Q: What is the target?

A: It is the U6 snRNA-associated Sm-like protein LSm6 from Colletotrichum, possibly just one domain of it. The binder is an antibody Fv. All structures and outcomes here are computed predictions, untested by experiment.

Q: These are the sequences, numbered sequentially along each chain.

Target: MENGNISQGEGKDPSSFLSDIIGNPVTVKLNSGVVYKGELQSVDGYMNIALEKTEEYVNGVKRRAYGDAFVRGNNVMYISADS

Starting Fv: VH: DVQLQESGPSLVKPSQTLSLTCSVTGDSITNDDWSWIRKFPGNRLEYMGYVLFLGDADYNPSLKSRISITRDTSKNQYYLDLNSVTTEDTATYYCANSSFNYWGQGTLVTVSA VL: DIVLTQSPATLSVTPGNSVSLSCRASQSVYMALHWYQQKSHESPRLLIKFASLLYSGIPSRFSGSGSGTDFTLSINSVETEDFGMYFCQQRLEEPLTFGGGTKLEIK

Backbone model:
């Protein structure tokens, strides 16, 4: 399985976790090392992710204010809820 | 509320540089990335490029390096320079934020001899 | 560049009837497709984000559906203020591109 690294509690599949946190702030780390922080607005079964109010960070430094960003699932290393 | 307003000349001669200003109120331009879009006669929309809040820019390759988008954070403005214009650059020019949920009113620029 | 083809180019409708506008992408854009309305002498107005997410303040008679290459904007019971141009936009990859537009006009 090659859909980035999604770690969550026992007995919960990745899409159920992401569905539960729709509308909430998340952190998405890409395989490139780039980090997006934004509000999760949608996710599909291939871990393609739509974010709002998205900011891009490189080496802990904010680099871009994307707004509405789409992230392809194959580029995702992990996603986590920010709270 | 965020508001954007384009300003600049409405008539530019061929081969000159088209220069426009977008004035932003209601938010700091350092809080977003900012774009230029144009609409040609016949209603075709073209994304021209953006400037990042840090000042770097990225451009539609179709503009053949004729374009420069810059900003001045002290004035809360960002700018479009389009070099070597032709009559095919006649369009209504819009500024917009990264999410395209805030747009200026648009300014018609005619390129004519 | 990803090409977006909108159809029909013009759609005439009597207020009160419902319509659907099509946007077809030259390659999959997943759900990374937005819809905009532009009335005469106005700037574009964001309607739908990410294929189906209704933007804040937009009337619920507007809805979006589709994914991949085929997308639809639906307007249930068209009102007189709905006449104007409608554009789709892909946000999967730069340069961002728009469709050619559909003009919605009174029959």
């Amino acid at each position: 399985m090659e859909n980035g690294n999604i770690s969550q509690g026992e007995g919960k599949d990745p899409s159920s976790f992401l569905s539960d946190i729709i509308g909430n702030p998340v952190t998405v780390k890409l395989n490139s090392g780039v980090v997006y922080k934004g509000e999760l607005q949608s996710v599909d079964g291939y871990m393609n992710i739509a974010l709002e109010k998205t900011e891009e960070y490189v080496n802990g430094v904010k680099r871009r204010a994307y707004g509405d960003a789409f992230v392809r699932g194959n580029n995702v290393m992990y996603i986590s809820a920010d709270s | 509320d965020v508001q954007l307003q384009e300003s600049g000349p409405s008539l530019v001669k061929p081969s000159q540089t088209l220069s426009l200003t977008c004035s932003v109120t209601g938010d700091s331009i350092t809080n977003d990335d900012w774009s230029w879009i144009r609409k040609f006669p016949g209603n075709r929309l073209e994304y021209m490029g953006y400037v990042l809040f840090l000042g770097d820019a990225d451009y539609n390759p179709s503009l053949k390096s004729r374009i420069s988008i810059t900003r001045d954070t002290s004035k809360n403005q960002y700018y479009l320079d389009l070099n070597s214009v032709t009559t095919e650059d006649t369009a209504t020019y819009y500024c917009a934020n990264s999410s395209f949920n805030y747009w200026g009113q648009g300014t018609l620029v005619t390129v004519s001899a | 560049d990803i090409v977006l083809t909108q159809s029909p180019a013009t759609l005439s409708v009597t207020p009160g009837n419902s319509v659907s506008l099509s946007c077809r992408a030259s390659q999959s854009v997943y759900m990374a497709l937005h819809w905009y309305q532009q009335k005469s002498h106005e700037s574009p107005r964001l309607l739908i984000k990410f294929a189906s997410l209704l933007y804040s303040g937009i009337p619920s008679r507007f809805s979006g559906s589709g994914s991949g290459t085929d997308f639809t904007l639906s307007i249930n019971s068209v009102e007189t203020e709905d006449f104007g141009m409608y554009f789709c936009q892909q946000r999967l990859e730069e340069p961002l591109t728009f469709g050619g537009g559909t003009k919605l006009e009174i029959k």

Where does the antibody sit?

A: Mostly on strands, covering target residues Q41, N48, A50 to E52 and K62 to F70, plus R72 in a loop. VH lies along the basic stretch from K62 to R64 and the backbone that follows. VL surrounds F70 and meets the acidic E52 and D68.

Q: What does VL M31T do in CDR-L1?

A: It is predicted to be helpful and becomes the baseline. Methionine lies against the target's D44 and F70, whereas threonine only grazes S42 and F70. VL H34 also gains a hydrogen bond to target D68, so the shorter side chain may let its neighbours settle closer.

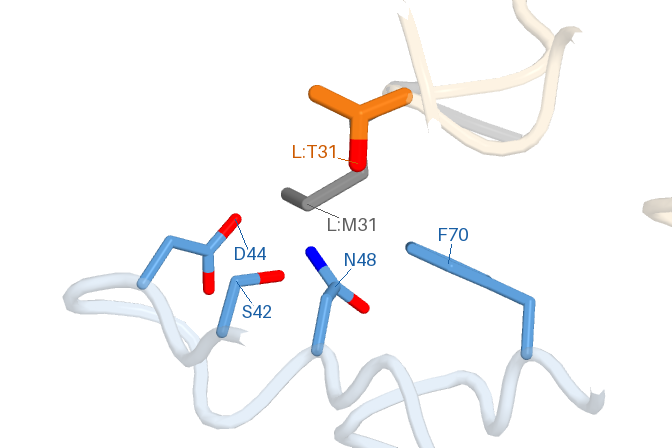
VL M31T near target S42, D44, N48 and F70, with the old side chain gray, the new one orange and target residues blue. Here and below, any dashes link polar atoms that lie close in one sampled model; the text goes by what most predictions agree on, which may be fewer bonds.

Q: And VH D32I, in CDR-H1?

A: This mutant ranks about level, so the baseline stays. Isoleucine rests on target A65, which aspartate only brushes, and VH F53 reaches A65 too. The extra nonpolar contact brings no evident benefit.

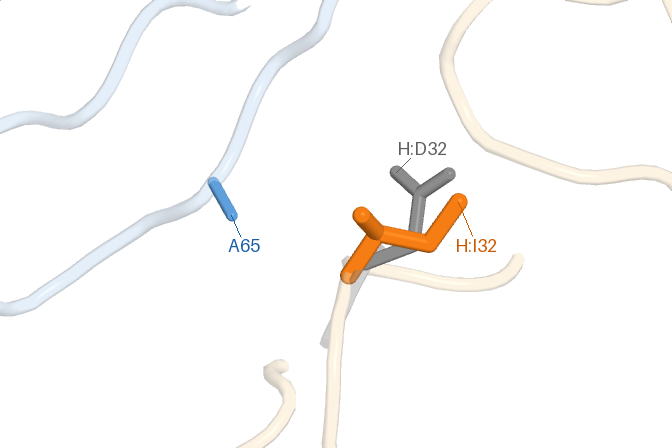
VH D32I beside target A65.

Q: What about VL T31F+H34R, both in CDR-L1?

A: The pair is predicted to be harmful and is dropped. Phenylalanine spreads over target D44, N48, I49, A50 and F70, far beyond threonine's reach, and arginine turns the hydrogen bond with D68 into a salt bridge. However, VL F50 loses target L51. The added bulk may crowd the interface, though neither mutation can be blamed alone.

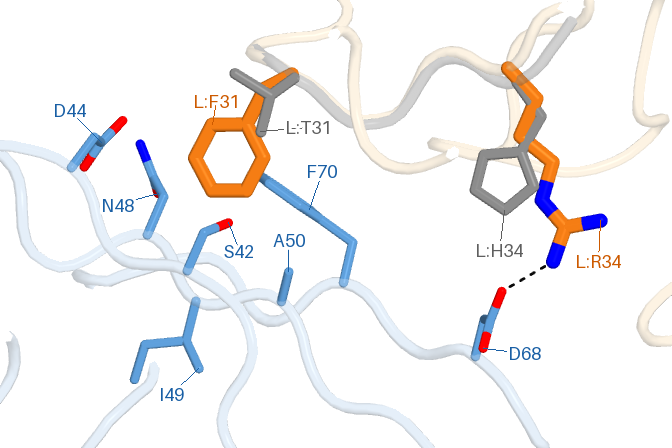
VL T31F+H34R with target S42, D44, N48, I49, A50, D68 and F70.

Q: How does VH L52F fare in CDR-H2?

A: It ranks better and is carried forward. Both side chains lie against target R64, but a flat aromatic ring plausibly suits arginine's charged group more. VH D33 gains contact with R64, while VH F53 gives it up.

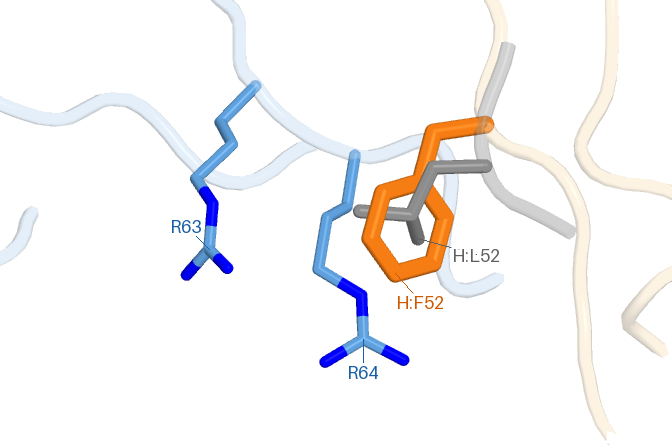
VH L52F next to target R63 and R64.

Q: And next door, VH F53V?

A: The mutation is predicted to be helpful and joins the baseline. Phenylalanine touches target K62, while valine sits against R64 and A65. VH D33 gains a salt bridge to R64, VH L54 meets R63, and VH S98 hydrogen-bonds to the Y66 backbone. A smaller residue seems to let the loop fit the strand more closely.

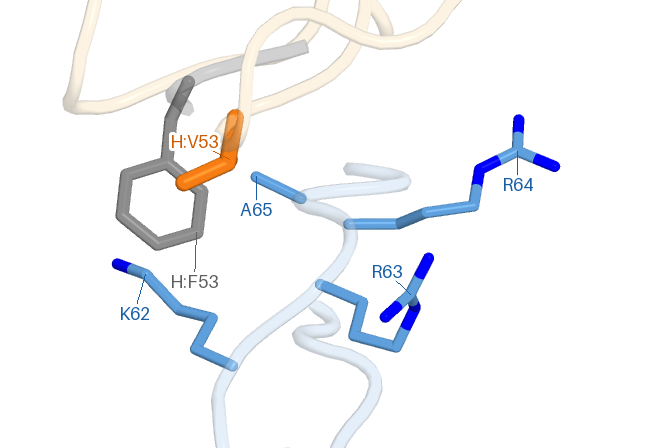
VH F53V along target K62, R63, R64 and A65.

Q: What happens with VL L92F in CDR-L3?

A: The mutant ranks worse, so leucine stays. Either residue contacts target F70 and R72, but with the ring, VL Y30 loses R72 and VH S98 loses its bond to the Y66 backbone. The larger side chain may displace its neighbours without finding new partners.

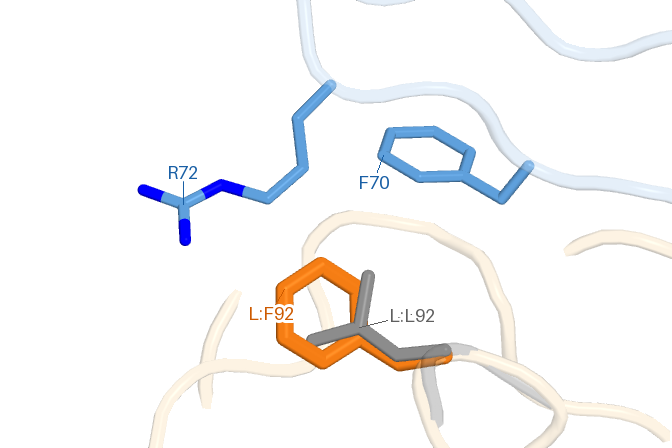
VL L92F beside target F70 and R72.

Q: What about VH L54N+VL R91K, in CDR-H2 and CDR-L3?

A: Together they rank better and form the new baseline. Asparagine keeps leucine's contact with target R63 and adds a backbone-to-backbone hydrogen bond. Lysine retains arginine's bonds to the Y66 and D68 backbone and also leans on Y66.

Nearby, VH F52 reaches R63, VH S99 bonds to the D68 side chain and VL F50 meets Q41. VH S98 loses its bonds to the A65 and Y66 backbone, and VL H34 its bond to D68. The trade appears favorable, but the credit cannot be divided between the mutations.

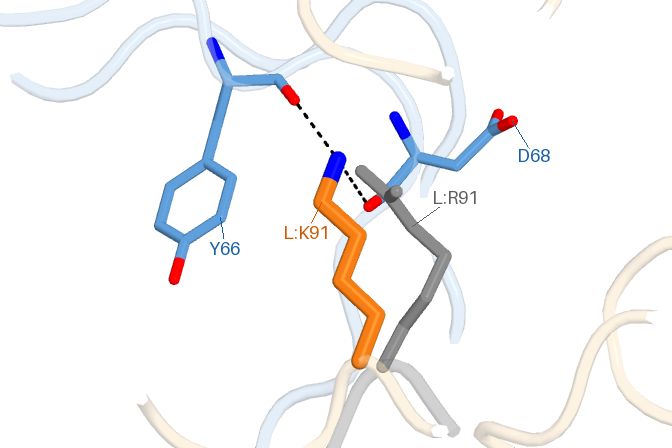
VL R91K with target Y66 and D68.

Q: And VH D32M+F52W?

A: The pair is predicted to be harmless but no improvement, and is left out. Methionine skims target A65 as aspartate does, and tryptophan covers R63 and R64 like phenylalanine. VH V53 trades A65 for R63, VH S98 regains the A65 backbone, and VH S99 loses its bonds to D68. These shifts may offset one another.

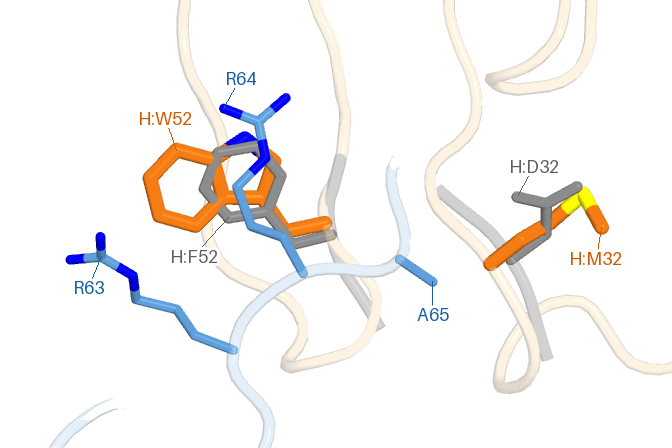
VH D32M+F52W near target R63, R64 and A65.

Q: What does VL L53K do in CDR-L2?

A: It ranks about the same, leaving the baseline unchanged. Lysine keeps leucine's contact with target Q41 and adds a salt bridge to E52. Since VL K49 already pairs with E52, a second positive charge may add little.

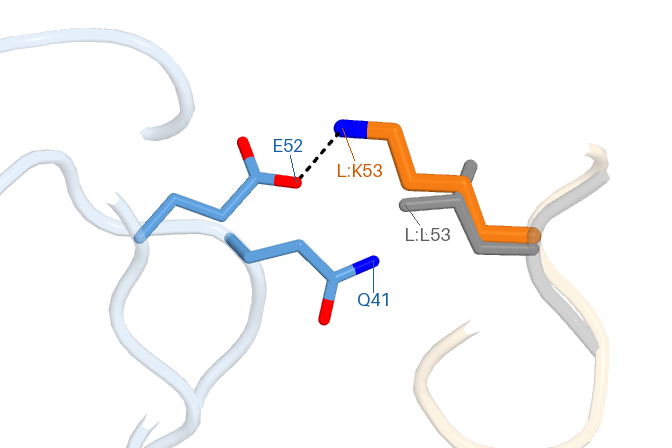
VL L53K with target Q41 and E52.

Q: How about VH S98P in CDR-H3?

A: It is predicted to be neutral and is not kept. Serine touches target Y66, and proline extends this to G67, while VH V53 gains R63. Possibly balancing that, VH S99 sits less closely on D68, VL K91 no longer leans on Y66, and VL E93 loses its salt bridge with R72.

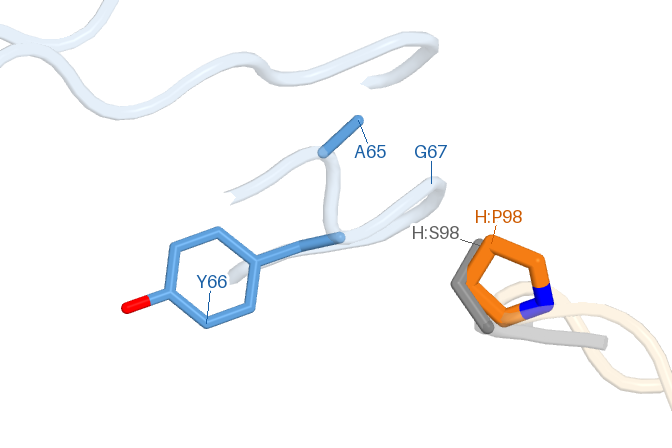
VH S98P beside target A65, Y66 and G67.

Q: And VL L53F?

A: The ranking hardly moves, so leucine remains. The ring meets target Q41 just as leucine does, and its extra surface finds no further partner.

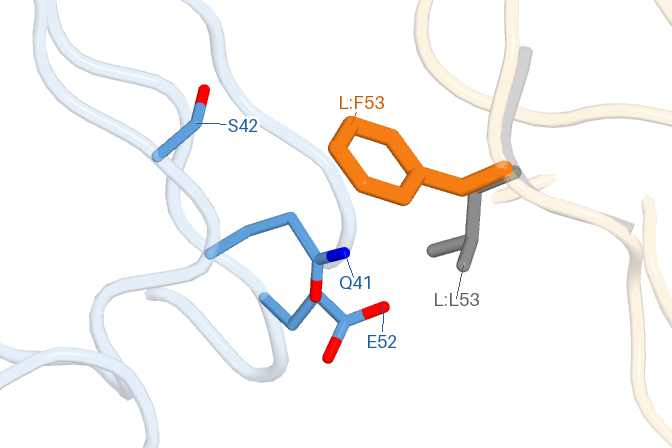
VL L53F near target Q41, S42 and E52.

Q: What comes of VH Y50F+VL K91S, in CDR-H2 and CDR-L3?

A: This mutant ranks far worse and is discarded. VH position 50 only grazes target R64, with or without its hydroxyl. Serine at VL 91 has no lasting target contact, giving up lysine's bonds to the Y66 and D68 backbone. VH D33 also loses its backbone pairing with A65, VH S99 loosens on D68 and VL Y30 leaves R72, although VH S98 regains the A65 backbone. Losing lysine's reach is the likelier cause, but the mutations are not separated.

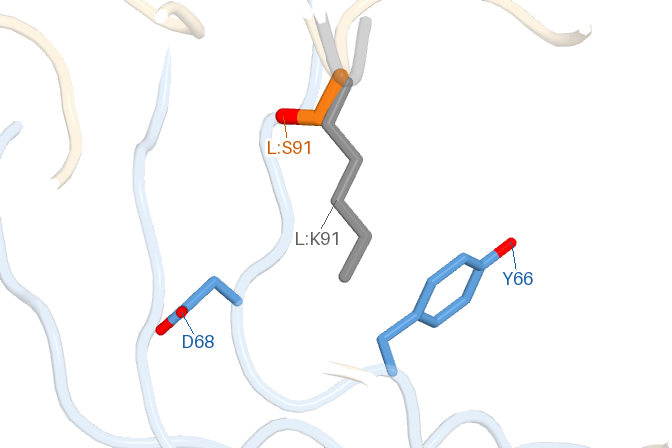
VL K91S with target Y66 and D68.

Q: What about VH F52W alone?

A: It is predicted to be harmless, with no gain, so phenylalanine stays. Both rings cover target R63 and R64, and VH V53 again swaps A65 for R63. One aromatic ring appears to be enough.

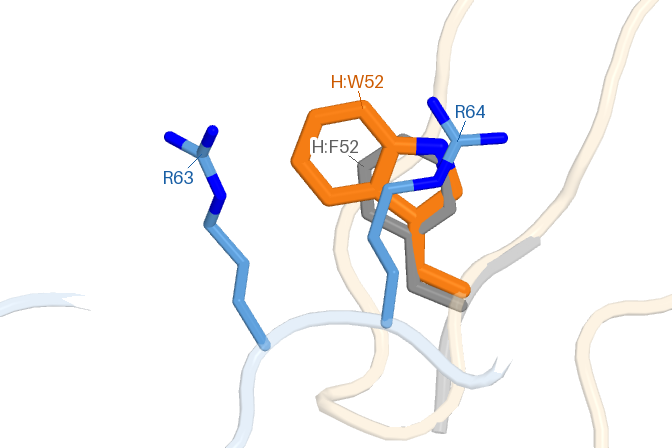
VH F52W against target R63 and R64.

Q: And VH S99R+VL Y30T, in CDR-H3 and CDR-L1?

A: The combination is predicted to be very harmful and is rejected. Arginine touches target G67 and forms a salt bridge with D68, replacing serine's hydrogen bonds to that residue's backbone and side chain. Threonine keeps only F70 of tyrosine's partners, losing N48 and R72. VH S98 gains the A65 backbone and VL F50 reaches F70, but VH D33 loses its backbone pairing with A65. Either mutation could be responsible, or both.

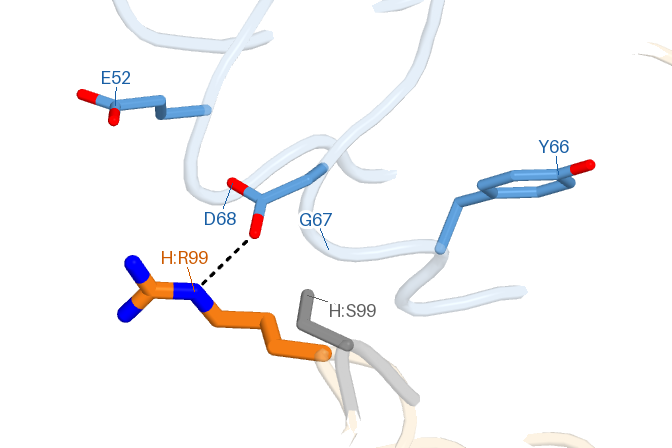
VH S99R near target E52, Y66, G67 and D68.

Q: How does VL L53S fare?

A: It ranks about even, and the baseline holds. Serine makes only faint contact with target Q41. With leucine, lysine, phenylalanine and serine all comparable, this position seems to contribute little.

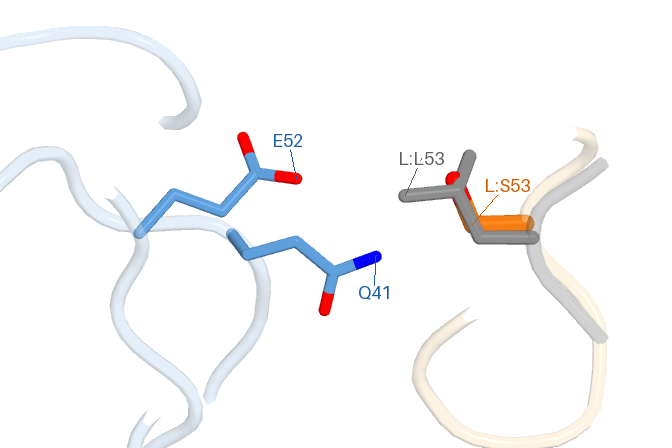
VL L53S near target Q41 and E52.

Q: Which design is best overall?

A: The one carrying VH L52F+F53V+L54N and VL M31T+R91K. It ranks far better than the start, and its interface is predicted with confidence.

Its sequence is: VH: DVQLQESGPSLVKPSQTLSLTCSVTGDSITNDDWSWIRKFPGNRLEYMGYVFVNGDADYNPSLKSRISITRDTSKNQYYLDLNSVTTEDTATYYCANSSFNYWGQGTLVTVSA VL: DIVLTQSPATLSVTPGNSVSLSCRASQSVYTALHWYQQKSHESPRLLIKFASLLYSGIPSRFSGSGSGTDFTLSINSVETEDFGMYFCQQKLEEPLTFGGGTKLEIK

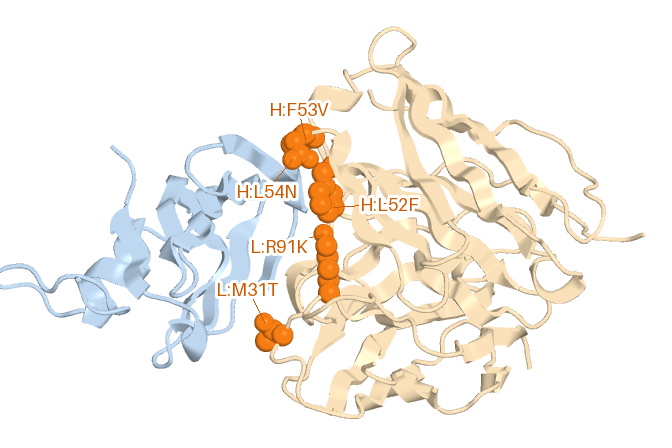
The final complex, with the target pale blue, the binder pale orange and side chains that differ from the start as orange spheres.

Q: What does this target want from a binder?

A: Along the target's K62 to A65 strand, the predictions favor an aromatic at VH 52 against the arginines and a compact valine at VH 53. VH D33 supplies a salt bridge to R64, as does VL E94, and both VH D33 and N54 pair with the strand's backbone.

Around target Y66 and D68, they favor hydrogen-bond donors of suitable length: a long lysine at VL 91 and a small serine at VH 99. VL K49 complements the acidic E52 and D68, with VL F50 covering the adjacent surface. Target F70 is enclosed by VL Y30, A32 and L92, with a small threonine preferred at VL 31 and VL E93 pairing with R72.

The predictions argue against a ring at VL 92 and against added bulk at VL 31 and 34 together. Shortening VL K91 or Y30, or enlarging VH S99, looks risky, though each is seen only in a double mutant. VH 32 and VL 53 appear tolerant, and an extra contact or salt bridge is not by itself a sign of a better design.